# Design review: a minibinder against CheX

Target, the chemotaxis protein CheX from Pirellulaceae (possibly a single domain): MTIEQSVTHAIDASMRNTFRKMLASDANTIQTCSANQTMVCVEDDDDVISVTIQWSGKLAGSITLAINDNSARAWTNGLLGESEDLTEQDLIDAVQELANLVIGGAKSSLEDFDLTMSLPVVRRTDGRSLTAFATADCIDMRFKHGPIHVAVFTTLNECLLAID

Starting binder, 86 residues: SRLERMQDIIIFRIKNAVETGNMAGVNIIKRAIMNAVKDFPGDPEAVPFLKEALEILEEYDSDHSEEFKELVEAIEELIEELEKLQ

Predicted complex (target, then binder):
């Protein structure tokens, strides 16, 4: 299994576990794809929250989780039990937790790499800018759980992948 | 039960924050704790649940956000209030 395959598997498993535990969902209902998939998670005009967390260790990577406003609200309502008084800070906090759960869970299944996680960096952006961010050199993963659509873009540092 | 499930989910979320060293978004966890306590007033498991949460948070050994400090303080205040009522 290549390093990219290991990272892809770890993120996929972590996303499935996160939704299963947090939203009482059957893990088999989560659709996952890897790079170049046709599932649309964000439209060009969508308001997007993105969260970037860095991994460093025996491999290095930048992992960005991106979610549109409608999906962020659905996720946040799942966490809080259907609160209708969601503030912007509630959405940002909930998406940060989603990123931490997914990326932290993936890190835990990659123990051999001795990874450390950075603190998250949160950005508000739009789908158009997010599409420009996703390049052919990144691992592009798309997830769907009911009304919630999540994109995860991973860039691995090629120098560290070449092995010391 | 539904209460036990909510408590288990919250404990899982706290453990993940401690394990990763990442307390970003802790305010949503704080609100989930407040909702769990409010939804089941007088539950004899409320104080044990809050003490378990606090014990896990005390293992967190790094300089942290104001939100982390607010979470710890909120849990401590809830324990104190509930113990006075019992």

All structures and effects described here came from computational prediction and may not reflect real binding.

## Candidate 1: R to Q at position 13, E to Q at 19, A to S at 24

In binder helix 1, R13 lay against target M22 and formed a salt bridge with target E97, while E19 grazed target S108. In helix 2, A24 grazed target Q96. With these substitutions, predicted binding improved, and the candidate became the current lead.

Q13 hydrogen-bonded to target E97 and added packing on L101. Q19 bonded to the target's G104 backbone, and S24 to its Q96 and N100. These new polar contacts may together have outweighed the lost salt bridge.

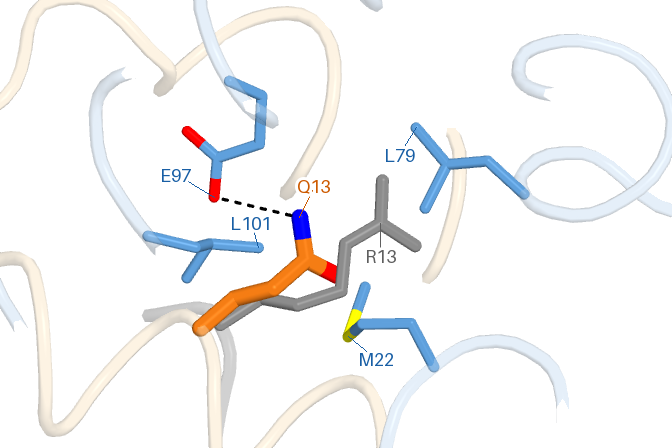
R to Q at position 13 near target M22, E97 and L101, with the old side chain gray, the new one orange and target residues blue. Each close-up shows one of several predicted models, with close polar atoms joined by dashes; the text follows the consensus of the predictions, so the two can differ.

## Candidate 2: N to M at position 22, D to K at 39, E to K at 55

The binder's loop residue N22 hydrogen-bonded to target N100; D39 and E55 had no lasting contact. The change hurt predicted binding.

Binder M22 packed against target N100, M117, L119 and P120, but its predecessor's hydrogen bond was gone, as was that of Q19. K39 only brushed the target and K55 stayed clear. The cost could have come from the lost bonds or the two charge reversals.

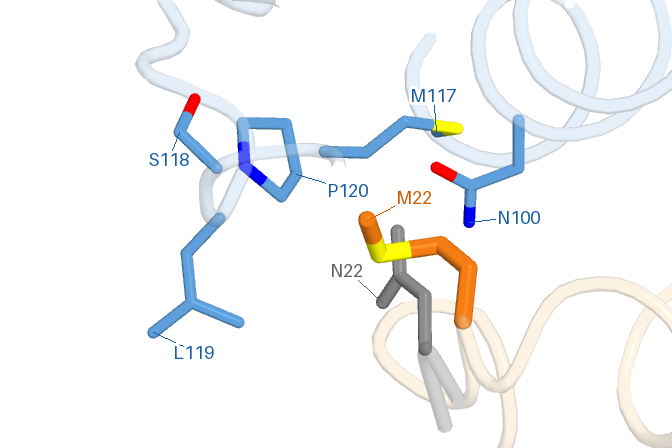
N to M at position 22 beside target N100, M117, L119 and P120.

## Candidate 3: R to K at position 5, S to H at 24, I to Q at 28

Binder R5 rested on target A24, and binder S24 bonded to target Q96 and N100. I28, in helix 2, packed against target L79, D93, A94 and E97. Predicted binding went down sharply.

K5 made little contact, H24 lost the N100 bond, and Q28 kept only target L79. A polar amide probably suited the partly hydrophobic site less well than isoleucine.

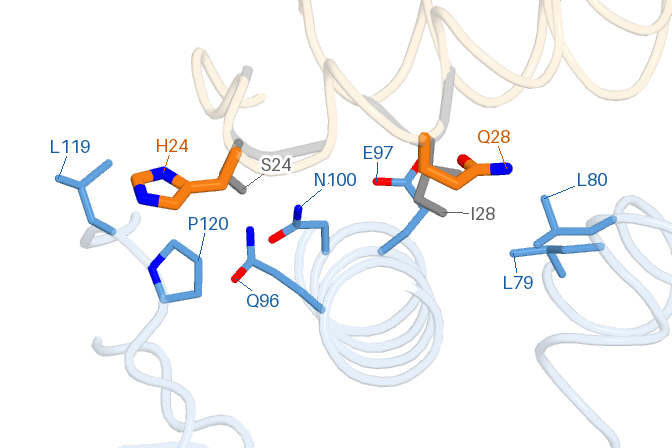
I to Q at position 28 and S to H at 24, with target L79, Q96 and N100.

## Candidate 4: I to L at position 9, F to I at 12, I to L at 28

Binder I9 touched target M22, F12 spanned target T18, K21, M22 and L101, and I28 sat by target L79. Relative to the current lead, this set was likely highly detrimental to binding.

The binder shifted, and Q13, N16 and Q19 lost their hydrogen bonds. L28 still packed, but L9 and I12 hardly reached the target. Even among hydrophobic side chains, shape appeared to matter.

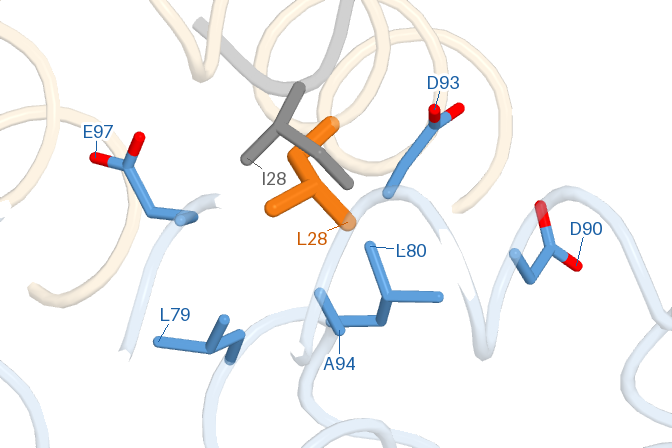
I to L at position 28 among target L79, L80, D93 and A94.

## Candidate 5: R to Q at position 5, F to N at 12, G to D at 25, R to L at 31

Binder R5 and F12 held the contacts described above, and G25 skimmed target E97 and N100. R31, in helix 2, packed on target L80 and paired with D90. By the model's reckoning, this variant was a far weaker binder.

No reliable binding arrangement emerged. Plausible causes were the lost ring, the lost positive charge, and an aspartate placed near the target's acidic E97.

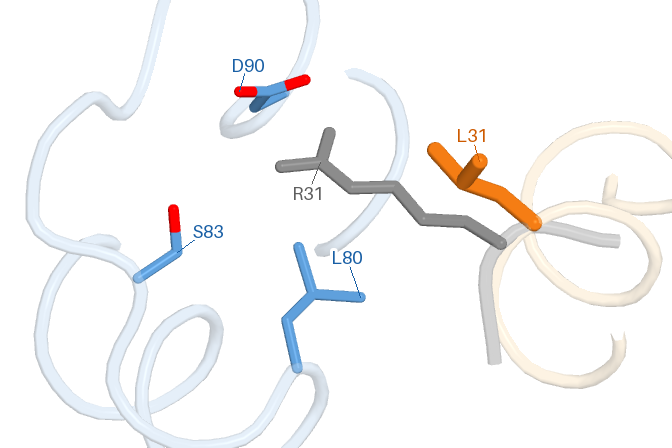
R to L at position 31, laid onto the earlier design's pose, with target L80, S83 and D90.

## Candidate 6: I to G at position 9, N to M at 22, G to S at 25, F to Y at 40

Binder I9 leaned on target M22, and N22 bonded to target N100. G25 made only glancing contact, and F40 nothing persistent. With these substitutions, modelled binding strengthened, and all four entered the current lead.

Binder M22 covered target N100, M117 and L119, S25 hydrogen-bonded to target D93, and K38 gained a salt bridge to target E82. G9 and Y40 offered little or no contact. The same methionine had appeared in the weaker candidate 2, so the accompanying substitutions evidently mattered.

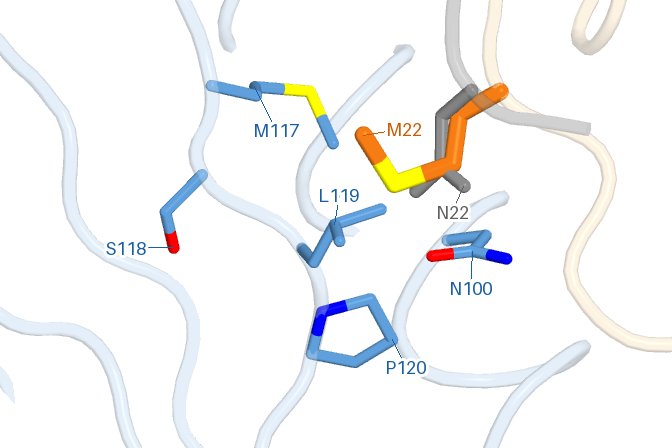
N to M at position 22 with target N100, M117 and L119.

## Candidate 7: F to L at position 12, S to A at 25, I to V at 28

Binder F12 covered the patch around target K21, S25 bonded to target D93, and I28 packed on target L80 and D93. The change was roughly neutral for predicted binding and was not kept.

L12 retained target K21 and L101, A25 met E97, and V28 touched L79 and D93. These smaller nonpolar residues seemed adequate, perhaps helped by a new salt bridge from binder R2 to target E82.

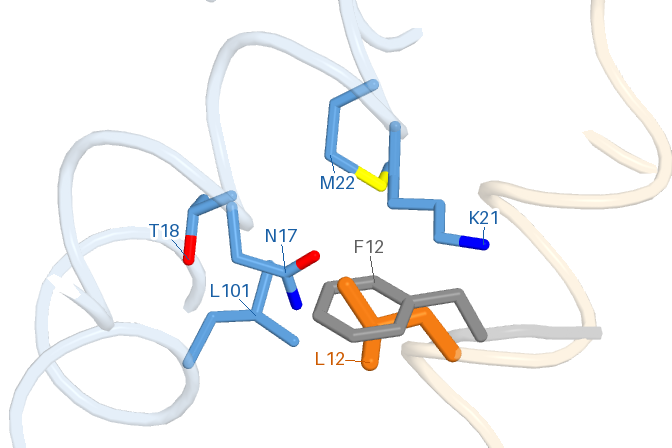
F to L at position 12 facing target T18, K21, M22 and L101.

## Candidate 8: M to N at position 6, Q to K at 13, R to D at 31

Binder M6, in helix 1, lay on target G81. Q13 bonded to target E97, and R31 paired with target E84 and D90. Predicted binding fell steeply.

The model could not place the binder with confidence. D31 put a negative charge where two target carboxylates had been partners, making repulsion a likely contributor.

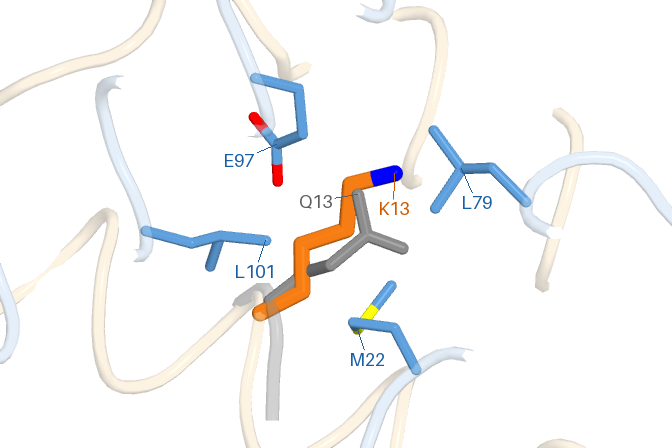
Q to K at position 13 near target M22, E97 and L101.

## Candidate 9: N to L at position 16, M to Y at 22, S to N at 25

Binder N16, in helix 1, bonded to the target's N100 backbone. Binder M22 packed on target N100, M117 and L119, and S25 bonded to target D93. These substitutions were expected to be strongly detrimental to binding.

L16 packed on target L101 and G104, but its side chain could not hydrogen-bond. N25 switched to target E97, and both Y22 and T20 lacked contact with target M117. Extra hydrophobic bulk apparently did not compensate.

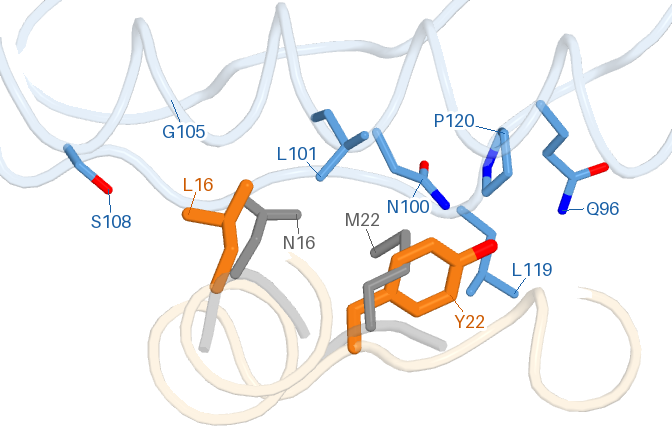
M to Y at position 22 and N to L at 16, with target N100, L101, L119 and P120.

## Candidate 10: R to F at position 2, A to P at 32, K to F at 38

Binder R2 bonded to the target's G81 backbone, A32 brushed target L79 and L80, and K38 paired with target E82. By the model's reckoning, the variant bound about as well as the current lead, which stayed in place.

P32 packed on target L80, while neither phenylalanine found a regular partner. The two lost polar contacts were probably dispensable.

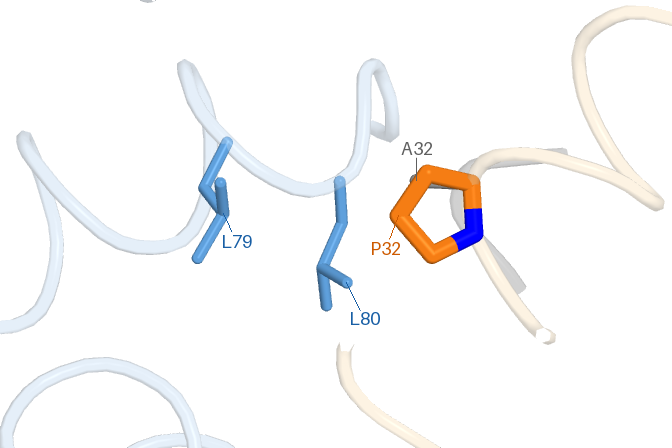
A to P at position 32 beside target L79 and L80.

## Candidate 11: R to P at position 2, R to Y at 5, G to P at 9, F to M at 12

Binder R2 and R5 touched target G81 and A24 respectively, G9 grazed target K21 and M22, and F12 filled its usual site. With these substitutions, predicted binding weakened greatly.

P2 and Y5 made little or no contact, P9 packed on target M22, and M12 kept all the ring's partners except target T18. Proline lacks a backbone NH, so P9 may have destabilized helix 1.

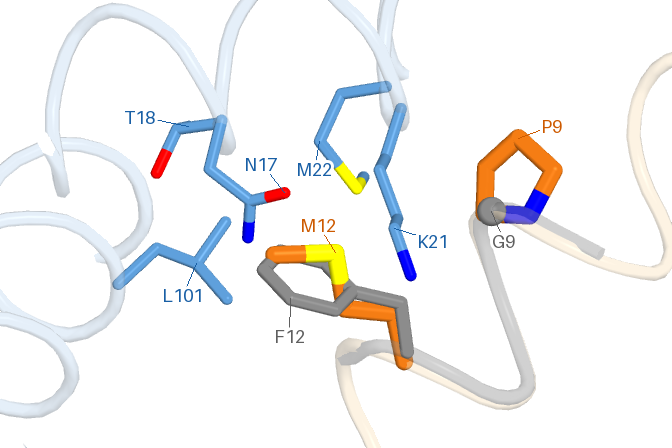
F to M at position 12 and G to P at 9, with target T18, K21, M22 and L101.

## Candidate 12: R to A at position 5, F to Y at 12, M to W at 22

Binder R5 touched target A24, F12 reached target T18 and M22 among others, and binder M22 lay against target M117. The change badly hurt modelled binding.

A5 only grazed target K21. Y12 bonded to target N17 but left T18 and M22, while W22 left M117. Binder Q19 gained hydrogen bonds, but R2 and S24 each lost one. The larger rings may have unsettled the fit.

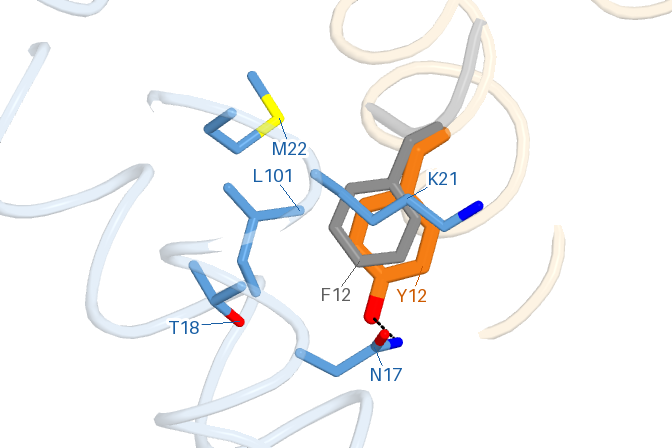
F to Y at position 12 with target N17, T18, K21 and L101.

## Candidate 13: G to L at position 9, Q to R at 13, T to F at 20

Binder G9 skimmed target K21 and M22, and Q13 contacted target M22, E97 and L101. T20, in helix 1, packed on target G104 and M117. Predicted binding dropped substantially.

L9 packed on target M22. R13 regained the E97 salt bridge but lost target L101, and F20 lost target M117. As in candidate 1, the salt bridge seemed no decisive advantage.

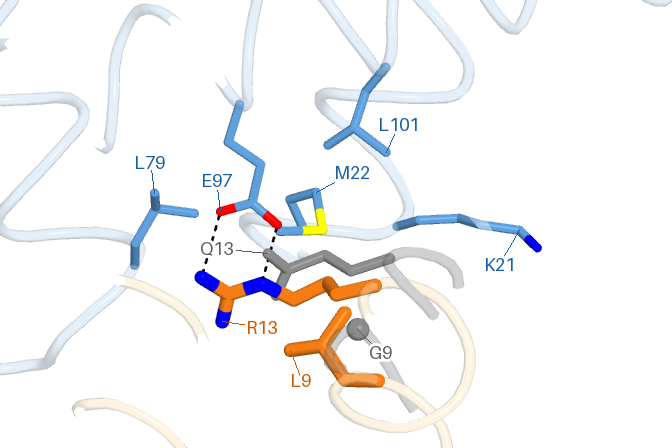
Q to R at position 13 and G to L at 9, near target M22, E97 and L101.

## Candidate 14: M to L at position 6, T to P at 20, N to L at 35, D to R at 63

Binder M6 touched target G81, and T20 touched target G104 and M117. N35, in helix 2, bonded to target E84 and the L80 backbone; D63 had no stable contact. The set was likely detrimental to binding.

L6 kept its contact and R63 found none. P20 traded packing for a backbone bond to target K107, while L35 merely packed on target L80. Lost hydrogen bonds, including that of binder S24 to target N100, probably contributed.

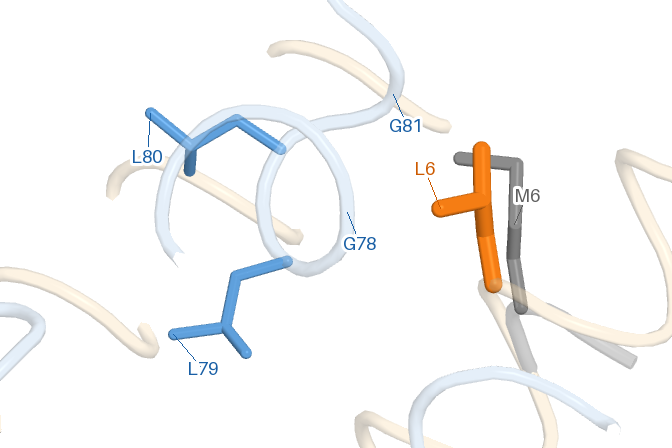
M to L at position 6 beside target L80 and G81.

## Candidate 15: R to H at position 5, F to A at 12, M to R at 22, R to I at 31

Binder R5 and F12 sat by target A24 and K21 respectively, binder M22 by target M117, and R31 by target E84 and D90. By the model's reckoning, this variant was a much weaker binder.

The binder moved, carrying R22 to a salt bridge with target D93. H5 and A12 made only faint contacts, and I31 packed on target L79 and L80 without ion pairs. Removing several anchors at once probably allowed the slide.

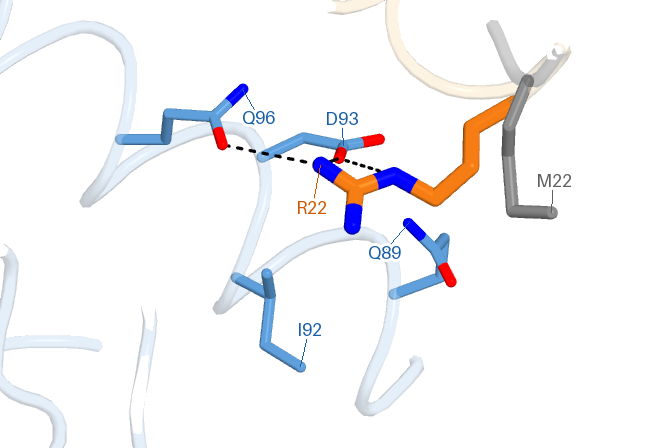
M to R at position 22, with the old binder laid onto the new pose, near target Q89, D93 and Q96.

## Candidate 16: M to Q at position 23, N to P at 27, D to A at 43

Binder M23 and N27, in helix 2, and the loop residue D43 had no lasting target contact. With these substitutions, predicted binding improved, giving a new current lead.

Q23 and P27 just reached target L119 and D93 respectively, and A43 stayed clear. Binder M6 gained target L80, while R5 and K38 lost their contacts. These small differences did not explain the gain.

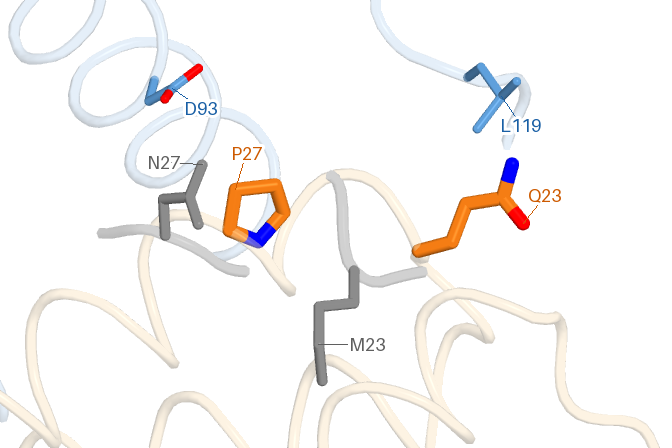
N to P at position 27 and M to Q at 23, with target D93 and L119.

## Candidate 17: F to Y at position 12, N to L at 16, M to K at 22, I to L at 28

Binder F12 reached target T18, N16 bonded to the target's N100 backbone, and binder M22 packed on target N100, M117 and P120. I28 spanned target L79, L80, D93, A94 and E97. The change severely hurt predicted binding.

Y12 again exchanged target T18 for N17, L16 lost the backbone bond, and L28 kept only target L79 and E97. K22 bonded to the target's S118 backbone but left P120. Several poorer fits probably added up.

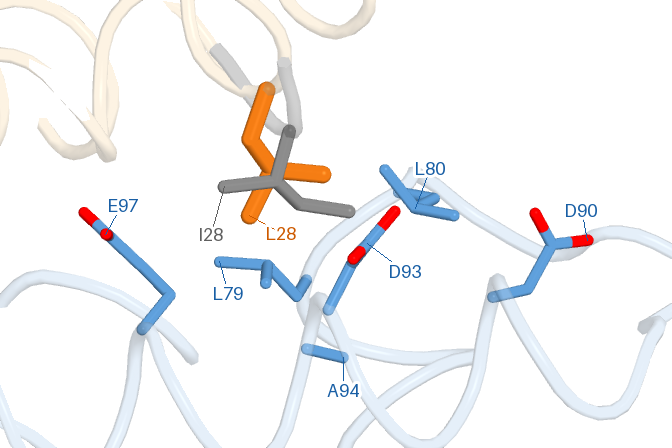
I to L at position 28 among target L79, L80, D93, A94 and E97.

## The final design

Candidate 16 was the best overall, with a confidently modelled interface and far better predicted binding than the start. It carried the substitutions of candidates 1, 6 and 16.

Final sequence: SRLERMQDGIIFQIKNAVQTGMQSSVPIIKRAIMNAVKDYPGAPEAVPFLKEALEILEEYDSDHSEEFKELVEAIEELIEELEKLQ

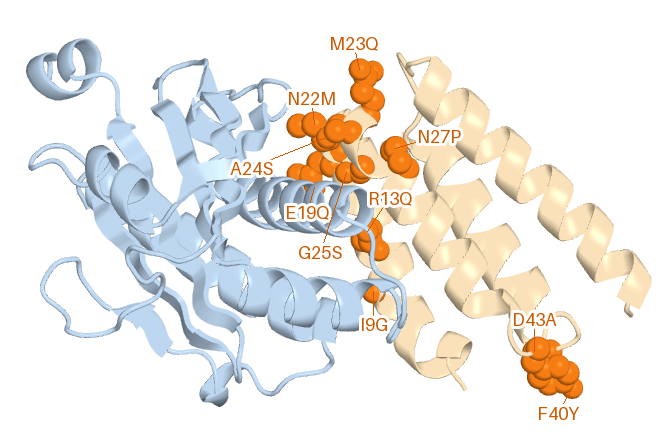
The final complex, with the target pale blue, the binder pale orange and side chains that differ from the start as orange spheres.

## What the target wants from a binder

No substitution was tested alone, so these preferences are inferences. The predictions favored three nonpolar anchors on the binder: F12 against target T18, K21, M22 and L101; M22 against target N100, M117 and P120; and I28 against target L79, L80 and A94. L12 and V28 were tolerated together, alongside A25.

Around these anchors, the predictions favored neutral polar side chains: Q13 for target E97, N16 for the target's N100 backbone, and small serines at 24 and 25 near target Q96, E97 and N100. Binder T20 fitted against target G104 and M117. At target L80, they favored a positive R31 that also reached D90, and a hydrogen-bonding N35.

The predictions argued against tyrosine at binder position 12, leucine at 16, rings or positive charges at 22, leucine or glutamine at 28, and prolines at 9 or 20. Every candidate that replaced R31 or R5 was predicted to bind far worse, although R5 made no firm contact in the final design.